Student: The target is a Knr4/Smi1-like domain-containing protein from Listeria.

Target sequence: MTEIMDKVLNELKSKYKPDTPIELNVVDGVPCNAICEYKSASTRDDLQLLEHYLGRTIPNDYKMFLNSYNGASILATYEDGMVIKSEGLEIFDVENAIDNSKNLDLESNYIAVGIFLDDYWVVSDLDKNCICICEYGEMTELNIRFEQFVDKFMKTSRHAFWQD

Starting antibody Fv, numbered sequentially along each chain: VH: EVQLVESGGGLVKPGGSLRLSCAASGFTFSYRKFHWVRQTPEKRLEWVATIDKRGGETYFPDSVKGRFTISRDNAKNSLYLQMNSLRAEDTAVYYCAREVRLSSDPDQVMMYVWGQGTTVTVSS VL: DIVMTQTPLSLSVTPGQPASISCKSSQRLLNSGGSDSYNWYLQKPGQSPQLLIYYVSNRASGVPDRFSGSGSGTDFTLKISRVEAEDVGVYYCMQNLQYPLTFGGGTKVEIK

Predicted structure:
């Protein structure tokens, strides 16, 4: 089930180039410019570190993302020449995924994969292979996989669709 | 362009009340935390209130706690400071400021973009 | 409460000459992420404060590279390599490690 992740990665590469802000026209009816930033691909050592920390393998769609980008900022507000990182979906690199999972005191079946608006922790439930949103220690299951979450975030122009 | 415009300042007697407003435009209001910061006649800057994005968490220094209330209306892109039991030491220019994060460290937030200020004078 | 102490209280600088402003905090400002929670603001005459430097050494957008910040622990410095007429105003340091958020007393910079 990686057809959606292939699509996501192709769009990030082709449509969401890091030096080219794009106009978003959806949040509260206020236009804003957004930009993406990407880190280098993860190494085998990075992926081994993550799976060793968890004591288990990670889902294939998340692994595919990390194999392309060991961390990314997706559709962050670009305002007055500055990237407002809190207003984009941050997908953590391996080290930050581990560090944030520890700081959130997550059980071993969870991994923090990202954050949006500094309040919405994006957490993978490794047992159910689905995304949860963690707010102040409260988990909300979305019943979608990581690739579906990222795809929907992009399709809705970073709408916090889990609040609907 | 991005703007924050304060209003509602004026002259008020000690023990009185005043409500300040901050109207926002040019950015997504619901994505941002806000602060009120005041500048005294002696040119000292003092933080006086913080509100989270949804209005559920608010914070105040001891000097105004219990007397000041911060609120927001995300549908109207507006921030409010209700000031009760006013004292002479509350005399200041009151600014609203929005909070953002500009770095990849989630703990690195700062007040970015301040309004023009509205003057509150508490005097007999 | 974290006390922020700025020195000097004022500077009178010949255009083109350097300036240096010191800010000392009453305790370390290191947050859980390993960053010193320390910022600089400039208030130009007749204007509201504007962000100048965030988290010790990062320049806000549009801030010229003649401004630089440095420091660690409790001792922090803002430097202007060549002061220009547009740099006049009051400079405030600020900590946002913990509530209450606190500012330094300000340093007024003037042109001779």
């Amino acid at each position: 089930m990686t057809e959606i992740m292939d699509k996501v990665l192709n769009e990030l590469k082709s449509k969401y180039k890091p030096d080219t802000p794009i106009e978003l026209n959806v949040v509260d009816g206020v236009p804003c410019n957004a930009i993406c930033e990407y880190k280098s691909a993860s190494t085998r050592d990075d992926l081994q570190l993550l799976e060793h920390y968890l004591g288990r393998t990670i889902p294939n769609d998340y692994k595919m993302f990390l194999n392309s980008y060991n961390g990314a900022s997706i559709l962050a507000t670009y305002e007055d020449g500055m990237v407002i990182k809190s207003e984009g979906l941050e997908i953590f690199d391996v080290e930050n995924a581990i560090d944030n999972s520890k700081n959130l005191d997550l059980e071993s079946n969870y991994i923090a994969v990202g954050i949006f608006l500094d309040d919405y922790w994006v957490v993978s439930d490794l047992d159910k292979n689905c995304i949860c949103i963690c707010e102040y220690g409260e988990m909300t299951e979305l019943n979608i996989r990581f690739e579906q979450f990222v795809d929907k975030f992009m399709k809705t122009s970073r709408h916090a669709f889990w609040q609907d | 362009e991005v703007q924050l415009v304060e209003s509602g300042g004026g002259l008020v007697k000690p023990g009185g009340s005043l409500r300040l407003s901050c109207a926002a435009s040019g950015f997504t209001f619901s994505y941002r935390k806000f602060h009120w910061v005041r500048q005294t006649p002696e040119k000292r800057l003092e933080w006086v209130a913080t509100i989270d994005k949804r209005g559920g968490e608010t914070y105040f220094p001891d000097s105004v706690k219990g007397r000041f209330t911060i609120s927001r209306d995300n549908a109207k892109n507006s921030l409010y400071l209700q000031m009760n039991s006013l004292r002479a030491e509350d005399t200041a220019v009151y600014y609203c400021a929005r909070e953002v994060r500009l770095s990849s460290d989630p703990d690195q937030v700062m007040m970015y973009v301040w309004g023009q200020g509205t003057t509150v004078t508490v005097s007999s | 409460d974290i006390v922020m102490t700025q020195t000097p209280l004022s500077l009178s600088v010949t255009p083109g000459q350097p300036a240096s402003i010191s800010c000392k905090s009453s305790q370390r400002l290191l947050n859980s992420g390993g960053s010193d929670s320390y910022n600089w603001y400039l208030q130009k005459p007749g204007q509201s404060p504007q962000l100048l430097i965030y988290y010790v050494s990062n320049r806000a957008s549009g801030v010229p590279d003649r401004f630089s910040g440095s420091g660690s622990g409790t001792d922090f410095t803002l430097k202007i390599s060549r002061v220009e007429a547009e740099d006049v105003g009051v400079y405030y340091c600020m900590q946002n490690l913990q509530y209450p958020l606190t500012f330094g007393g300000g340093t007024k910079v003037e042109i001779k």

Tutor: All structures and binding changes here are computed predictions, not measurements.

Student: What does VH Gly56Glu do?

Tutor: It is predicted to leave the stability of the complex about the same. Neither glycine nor glutamate at this CDR-H2 position makes a lasting contact with the target. The starting design remains the current lead.

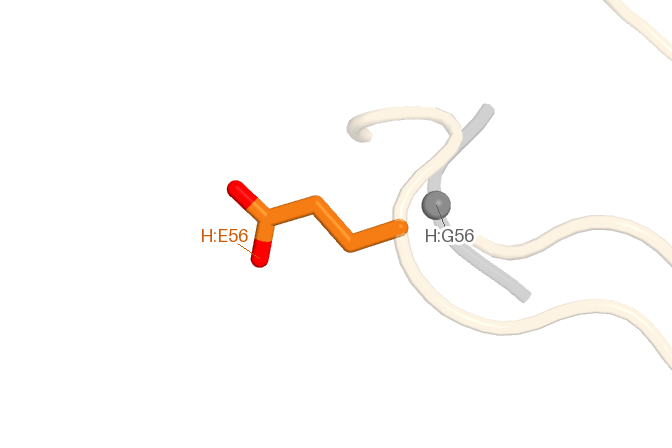
VH Gly56Glu, with the old side chain in gray and the new in orange; target residues, blue in other close-ups, are too distant to appear. The close-ups each come from a single predicted structure, whose polar contacts are dashed; the discussion ignores those that don't recur across predictions.

Student: What about VH Ser103Gly?

Tutor: Predicted stability hardly changes, so the serine stays. Both residues only graze target Lys85 from CDR-H3. Nearby, the backbone of VH Arg101 loses its hydrogen bonding to target Ser86, at no evident cost.

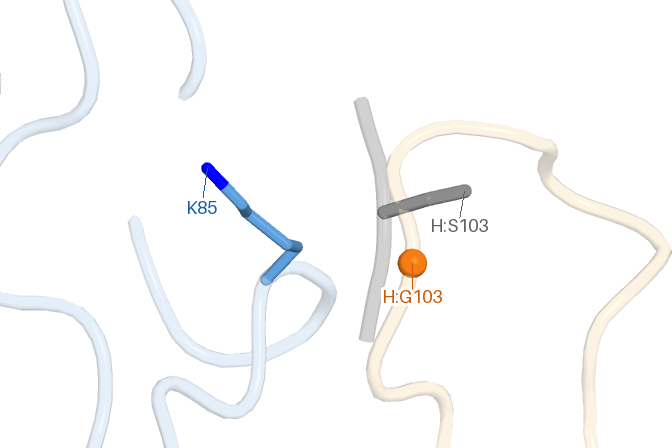
VH Ser103Gly beside target Lys85.

Student: And VH Arg54His?

Tutor: The mutation is predicted to be neutral and is not kept. In CDR-H2, arginine forms a salt bridge with target Glu135. Histidine makes a hydrogen bond to the same carboxylate, which may be an adequate substitute.

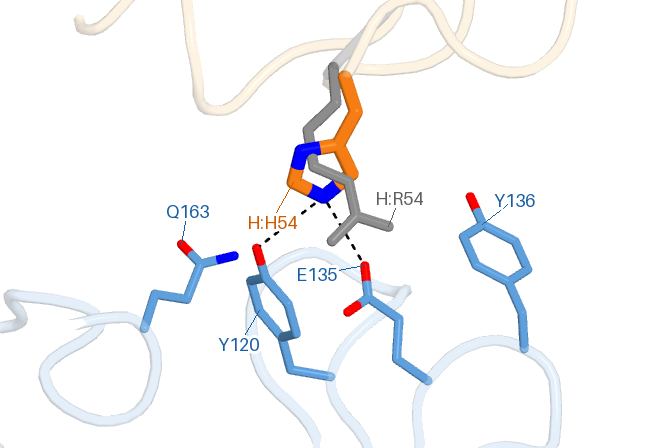
VH Arg54His with target Tyr120, Glu135, Tyr136 and Gln163.

Student: How does VH Arg98Lys fare?

Tutor: The modelled complex is about as stable as before. Lysine preserves the positive charge at the base of CDR-H3 and the salt bridge to target Glu79. The current lead retains arginine.

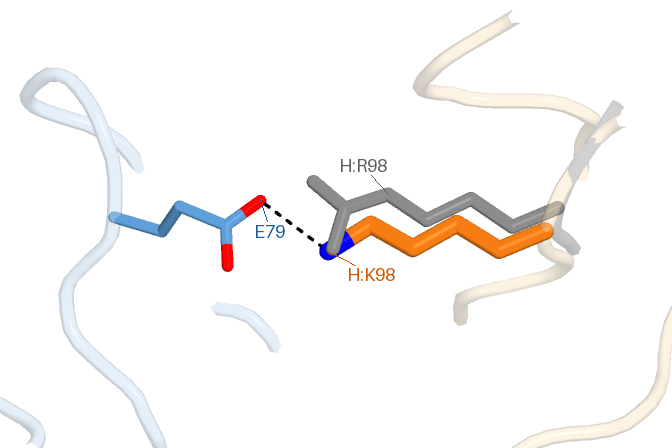
VH Arg98Lys beside target Glu79.

Student: What does the same exchange do as VH Arg54Lys?

Tutor: It is predicted neither to stabilize nor to destabilize the complex, and is set aside. Lysine maintains the salt bridge to target Glu135. Since arginine, histidine and lysine perform alike, this position seems to accept several polar partners for that acid.

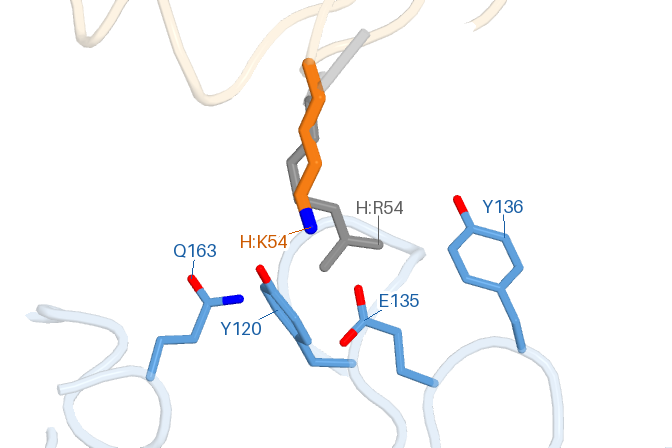
VH Arg54Lys with target Tyr120, Glu135, Tyr136 and Gln163.

Student: What happens with VH Val109His?

Tutor: It is predicted to stabilize the complex, and this mutant becomes the current lead. Valine in CDR-H3 scarcely reaches target Asp118, whereas histidine rests against it and forms a hydrogen bond. Giving the carboxylate a donor, which valine lacks, plausibly explains the gain. VH Tyr31 also picks up a contact with target Arg158.

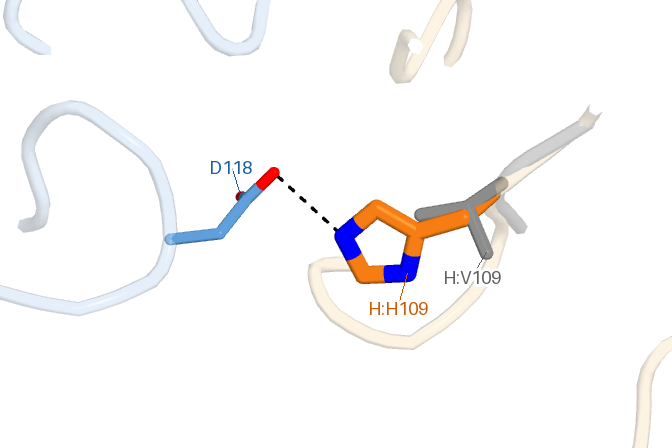
VH Val109His beside target Asp118.

Student: And VH Arg54His on this new background?

Tutor: Again there is no appreciable predicted change, so arginine stays. The salt bridge to target Glu135 becomes a hydrogen bond, as before. VH Tyr31 also loses its new contact with target Arg158, suggesting that this contact contributes little.

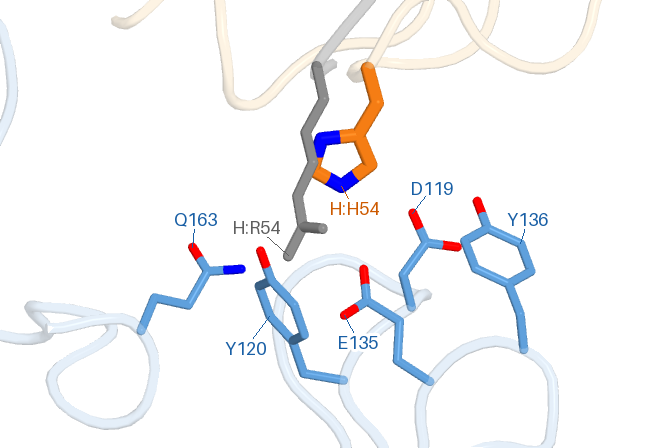
VH Arg54His with target Asp119, Tyr120, Glu135, Tyr136 and Gln163.

Student: What about VH His109Tyr?

Tutor: This mutation is predicted to destabilize the complex, so histidine is retained. Tyrosine still lies against target Asp118 but makes no hydrogen bond, perhaps because its longer side chain misplaces the donor. Of valine, histidine and tyrosine, only the favored histidine makes that bond. Elsewhere, VH Tyr31 loses its contacts with target Phe116 and Arg158.

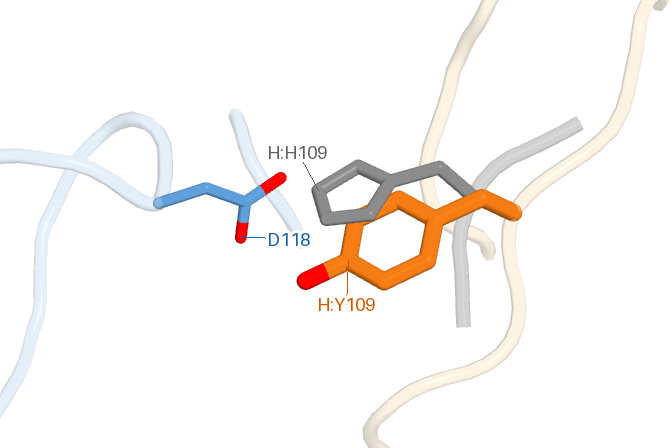
VH His109Tyr beside target Asp118.

Student: How does VH Arg32Ser compare?

Tutor: It is predicted to stabilize the complex greatly, and joins VH His109 in the current lead. Arginine in CDR-H1 presses against target Glu87 and forms a salt bridge with it, while serine only brushes it. However, VH Arg98 now pairs with target Glu87, and VH Tyr112 gains a hydrogen bond to the backbone of target Glu79. Removing a bulky, competing cation may let these neighbors settle against the acidic patch.

VH Tyr31 loses the same contacts as in the VH His109Tyr mutant, so those losses alone probably do not explain that mutant's decline.

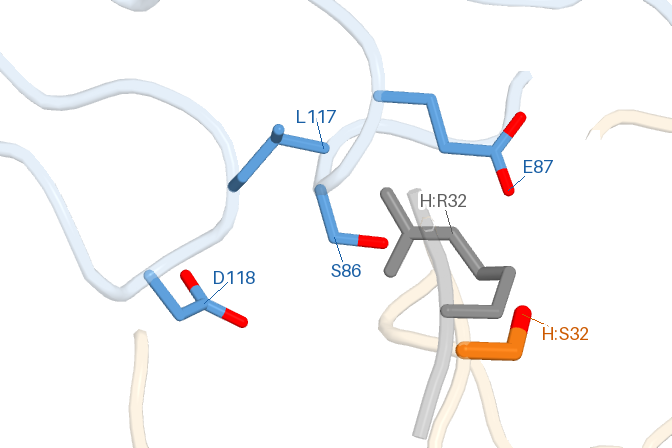
VH Arg32Ser with target Ser86, Glu87, Leu117 and Asp118.

Student: What does VH Val100Tyr do?

Tutor: The prediction is that it destabilizes the complex, so valine stays. From CDR-H3, valine makes a nonpolar contact with target Ile84. Tyrosine keeps this and also touches and hydrogen-bonds to target Glu79, while VH Tyr31 and VH Lys53 gain contacts.

But VH Tyr112 loses its hold on target Ile84 and the backbone of target Glu79, and the VH Arg101 backbone loses a hydrogen bond to target Ser86. The large ring may be making its own contacts at its neighbors' expense.

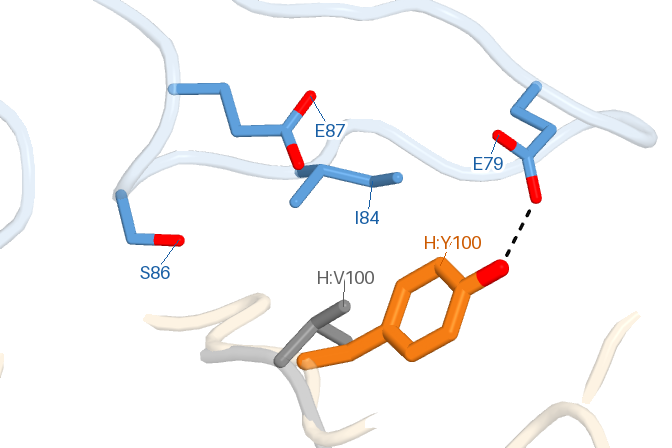
VH Val100Tyr with target Glu79, Ile84, Ser86 and Glu87.

Student: And VH Thr28Val?

Tutor: Predicted stability is essentially unchanged, and the mutation is dropped. Threonine in CDR-H1 skims target Gly29 and Val30, and valine skims only the latter. With such light contact, exchanging a hydroxyl for a methyl group seems to matter little.

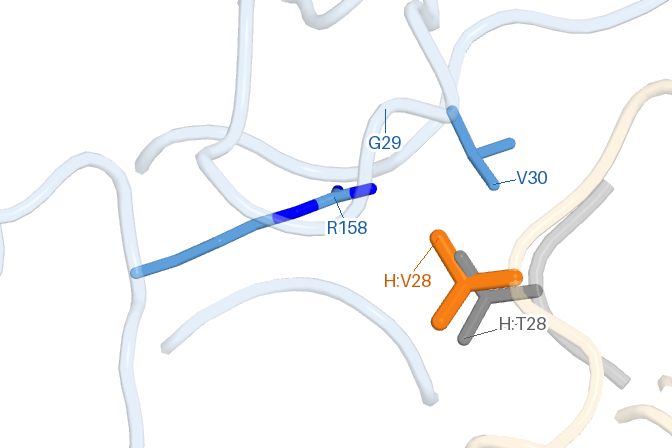
VH Thr28Val with target Gly29, Val30 and Arg158.

Student: What about VH Tyr31Trp?

Tutor: The mutant is predicted to be about as stable in complex as the current lead, which keeps tyrosine. Both rings lie against target Glu87 and Leu117 from CDR-H1, and the larger indole also reaches target Phe116 and Arg158. Once more, touching those two residues brings no evident benefit.

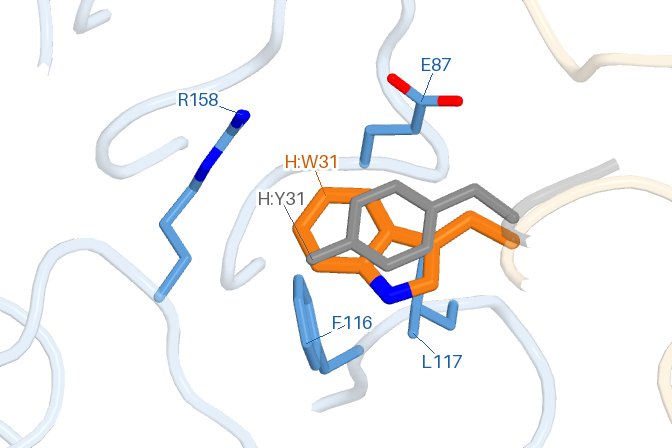
VH Tyr31Trp with target Glu87, Phe116, Leu117 and Arg158.

Student: How does VH Arg101Gln fare?

Tutor: It is predicted to destabilize the complex severely and is rejected. This CDR-H3 arginine forms salt bridges with target Glu90 and Asp118, pairs backbone to backbone with target Lys85 and Ser86, and nestles against the last three. Glutamine keeps only a contact with target Ser86. VH Tyr112 also loses target Ile84, although VH Tyr31 regains target Phe116 and Arg158.

Glutamine could in principle make the same backbone bonds, so their loss suggests that the charged side chain holds the loop in place.

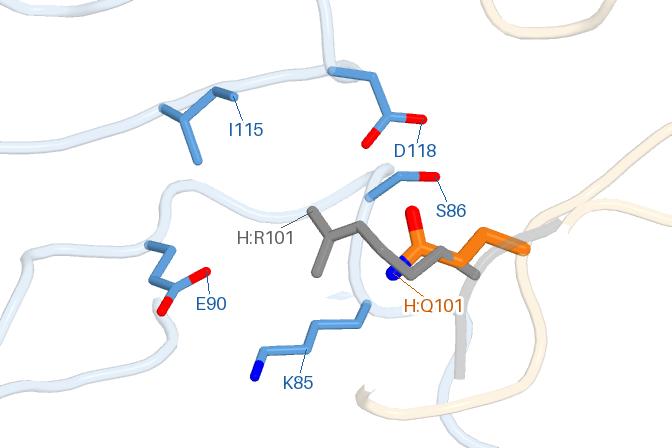
VH Arg101Gln with target Lys85, Ser86, Glu90, Ile115 and Asp118.

Student: What happens with VH Tyr112Trp?

Tutor: The predicted effect is neutral, so tyrosine remains at the end of CDR-H3. It lies against target Met82 and Ile84 and hydrogen-bonds to the backbone of target Glu79. Tryptophan gives up the isoleucine contact but still touches the methionine and bonds to the glutamate, so either aromatic donor appears to serve.

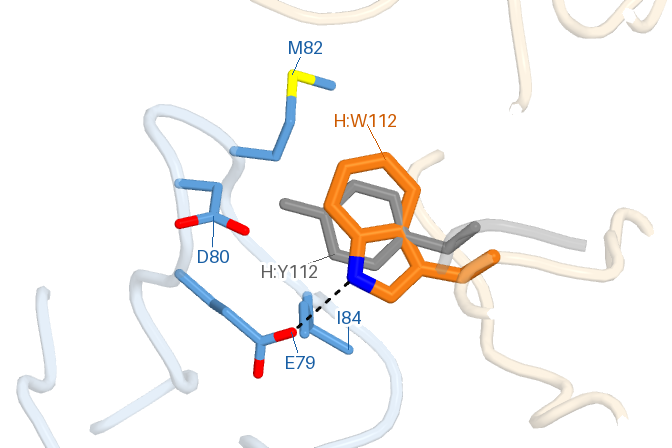
VH Tyr112Trp with target Glu79, Asp80, Met82 and Ile84.

Student: And VH Asp105Asn?

Tutor: This one is predicted to stabilize the complex and is carried into the current lead. Neither residue at this CDR-H3 position contacts the target consistently, so direct contacts do not explain the result. Around it, VH Arg101 gains a hydrogen bond to the backbone of target Lys85, VH Ser104 meets target Glu90, and VH Pro106 meets target Asn100. Removing a negative charge may help the loop approach this acidic surface.

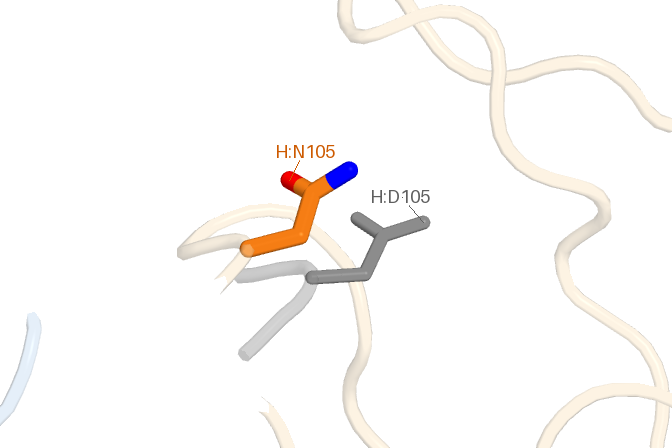
VH Asp105Asn, with no target residue near enough to be drawn.

Student: What does VL Ser32Pro do?

Tutor: It leaves predicted stability about level and is not adopted. Serine in CDR-L1 hydrogen-bonds to target Asn103. Proline has no hydroxyl and simply sits against that residue, apparently an even trade.

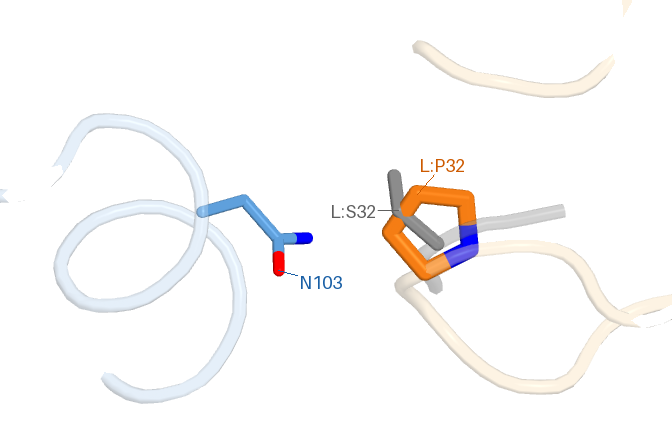
VL Ser32Pro beside target Asn103.

Student: Which design ranks highest overall?

Tutor: VH Arg32Ser + Val109His + Asp105Asn, which is predicted to form a far more stable complex than the starting design, with a confidently modelled interface.

Its sequence: VH: EVQLVESGGGLVKPGGSLRLSCAASGFTFSYSKFHWVRQTPEKRLEWVATIDKRGGETYFPDSVKGRFTISRDNAKNSLYLQMNSLRAEDTAVYYCAREVRLSSNPDQHMMYVWGQGTTVTVSS VL: DIVMTQTPLSLSVTPGQPASISCKSSQRLLNSGGSDSYNWYLQKPGQSPQLLIYYVSNRASGVPDRFSGSGSGTDFTLKISRVEAEDVGVYYCMQNLQYPLTFGGGTKVEIK

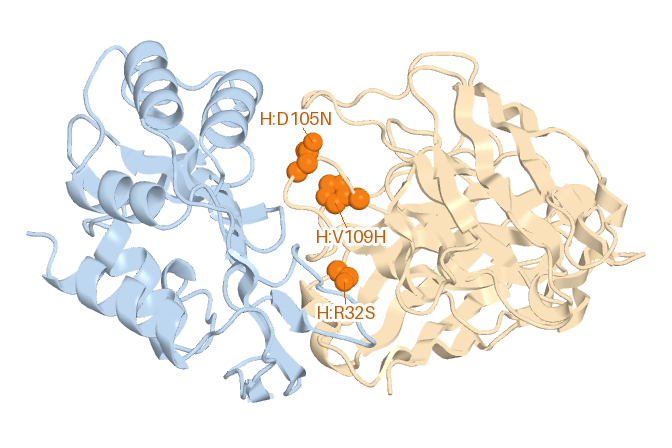
The whole final complex, with the target in pale blue, the binder in pale orange and the side chains that differ from the start as orange spheres.

Student: What does this target want from a binder?

Tutor: The predictions favor well-placed cations and hydrogen-bond donors facing its acidic surface. The clearest cases are VH Arg101 and VH His109, both engaging target Asp118, with the arginine's backbone paired to target Lys85 and Ser86. VH Arg98 bridges target Glu79 and Glu87, and serine is strongly preferred to arginine at VH position 32. Neutral asparagine is preferred to aspartate at VH position 105.

The nonpolar patch of target Met82 and Ile84 is covered by VH Val100, Leu102 and Tyr112, though the leucine's contribution is untested. VH positions 31 and 112 accept tyrosine or tryptophan, and VH position 54 accepts arginine, lysine or histidine opposite target Glu135.

The predictions argue against giving up the charge at VH position 101, placing tyrosine at VH position 100 or 109, or judging a side chain by its own contacts without checking what its neighbors lose.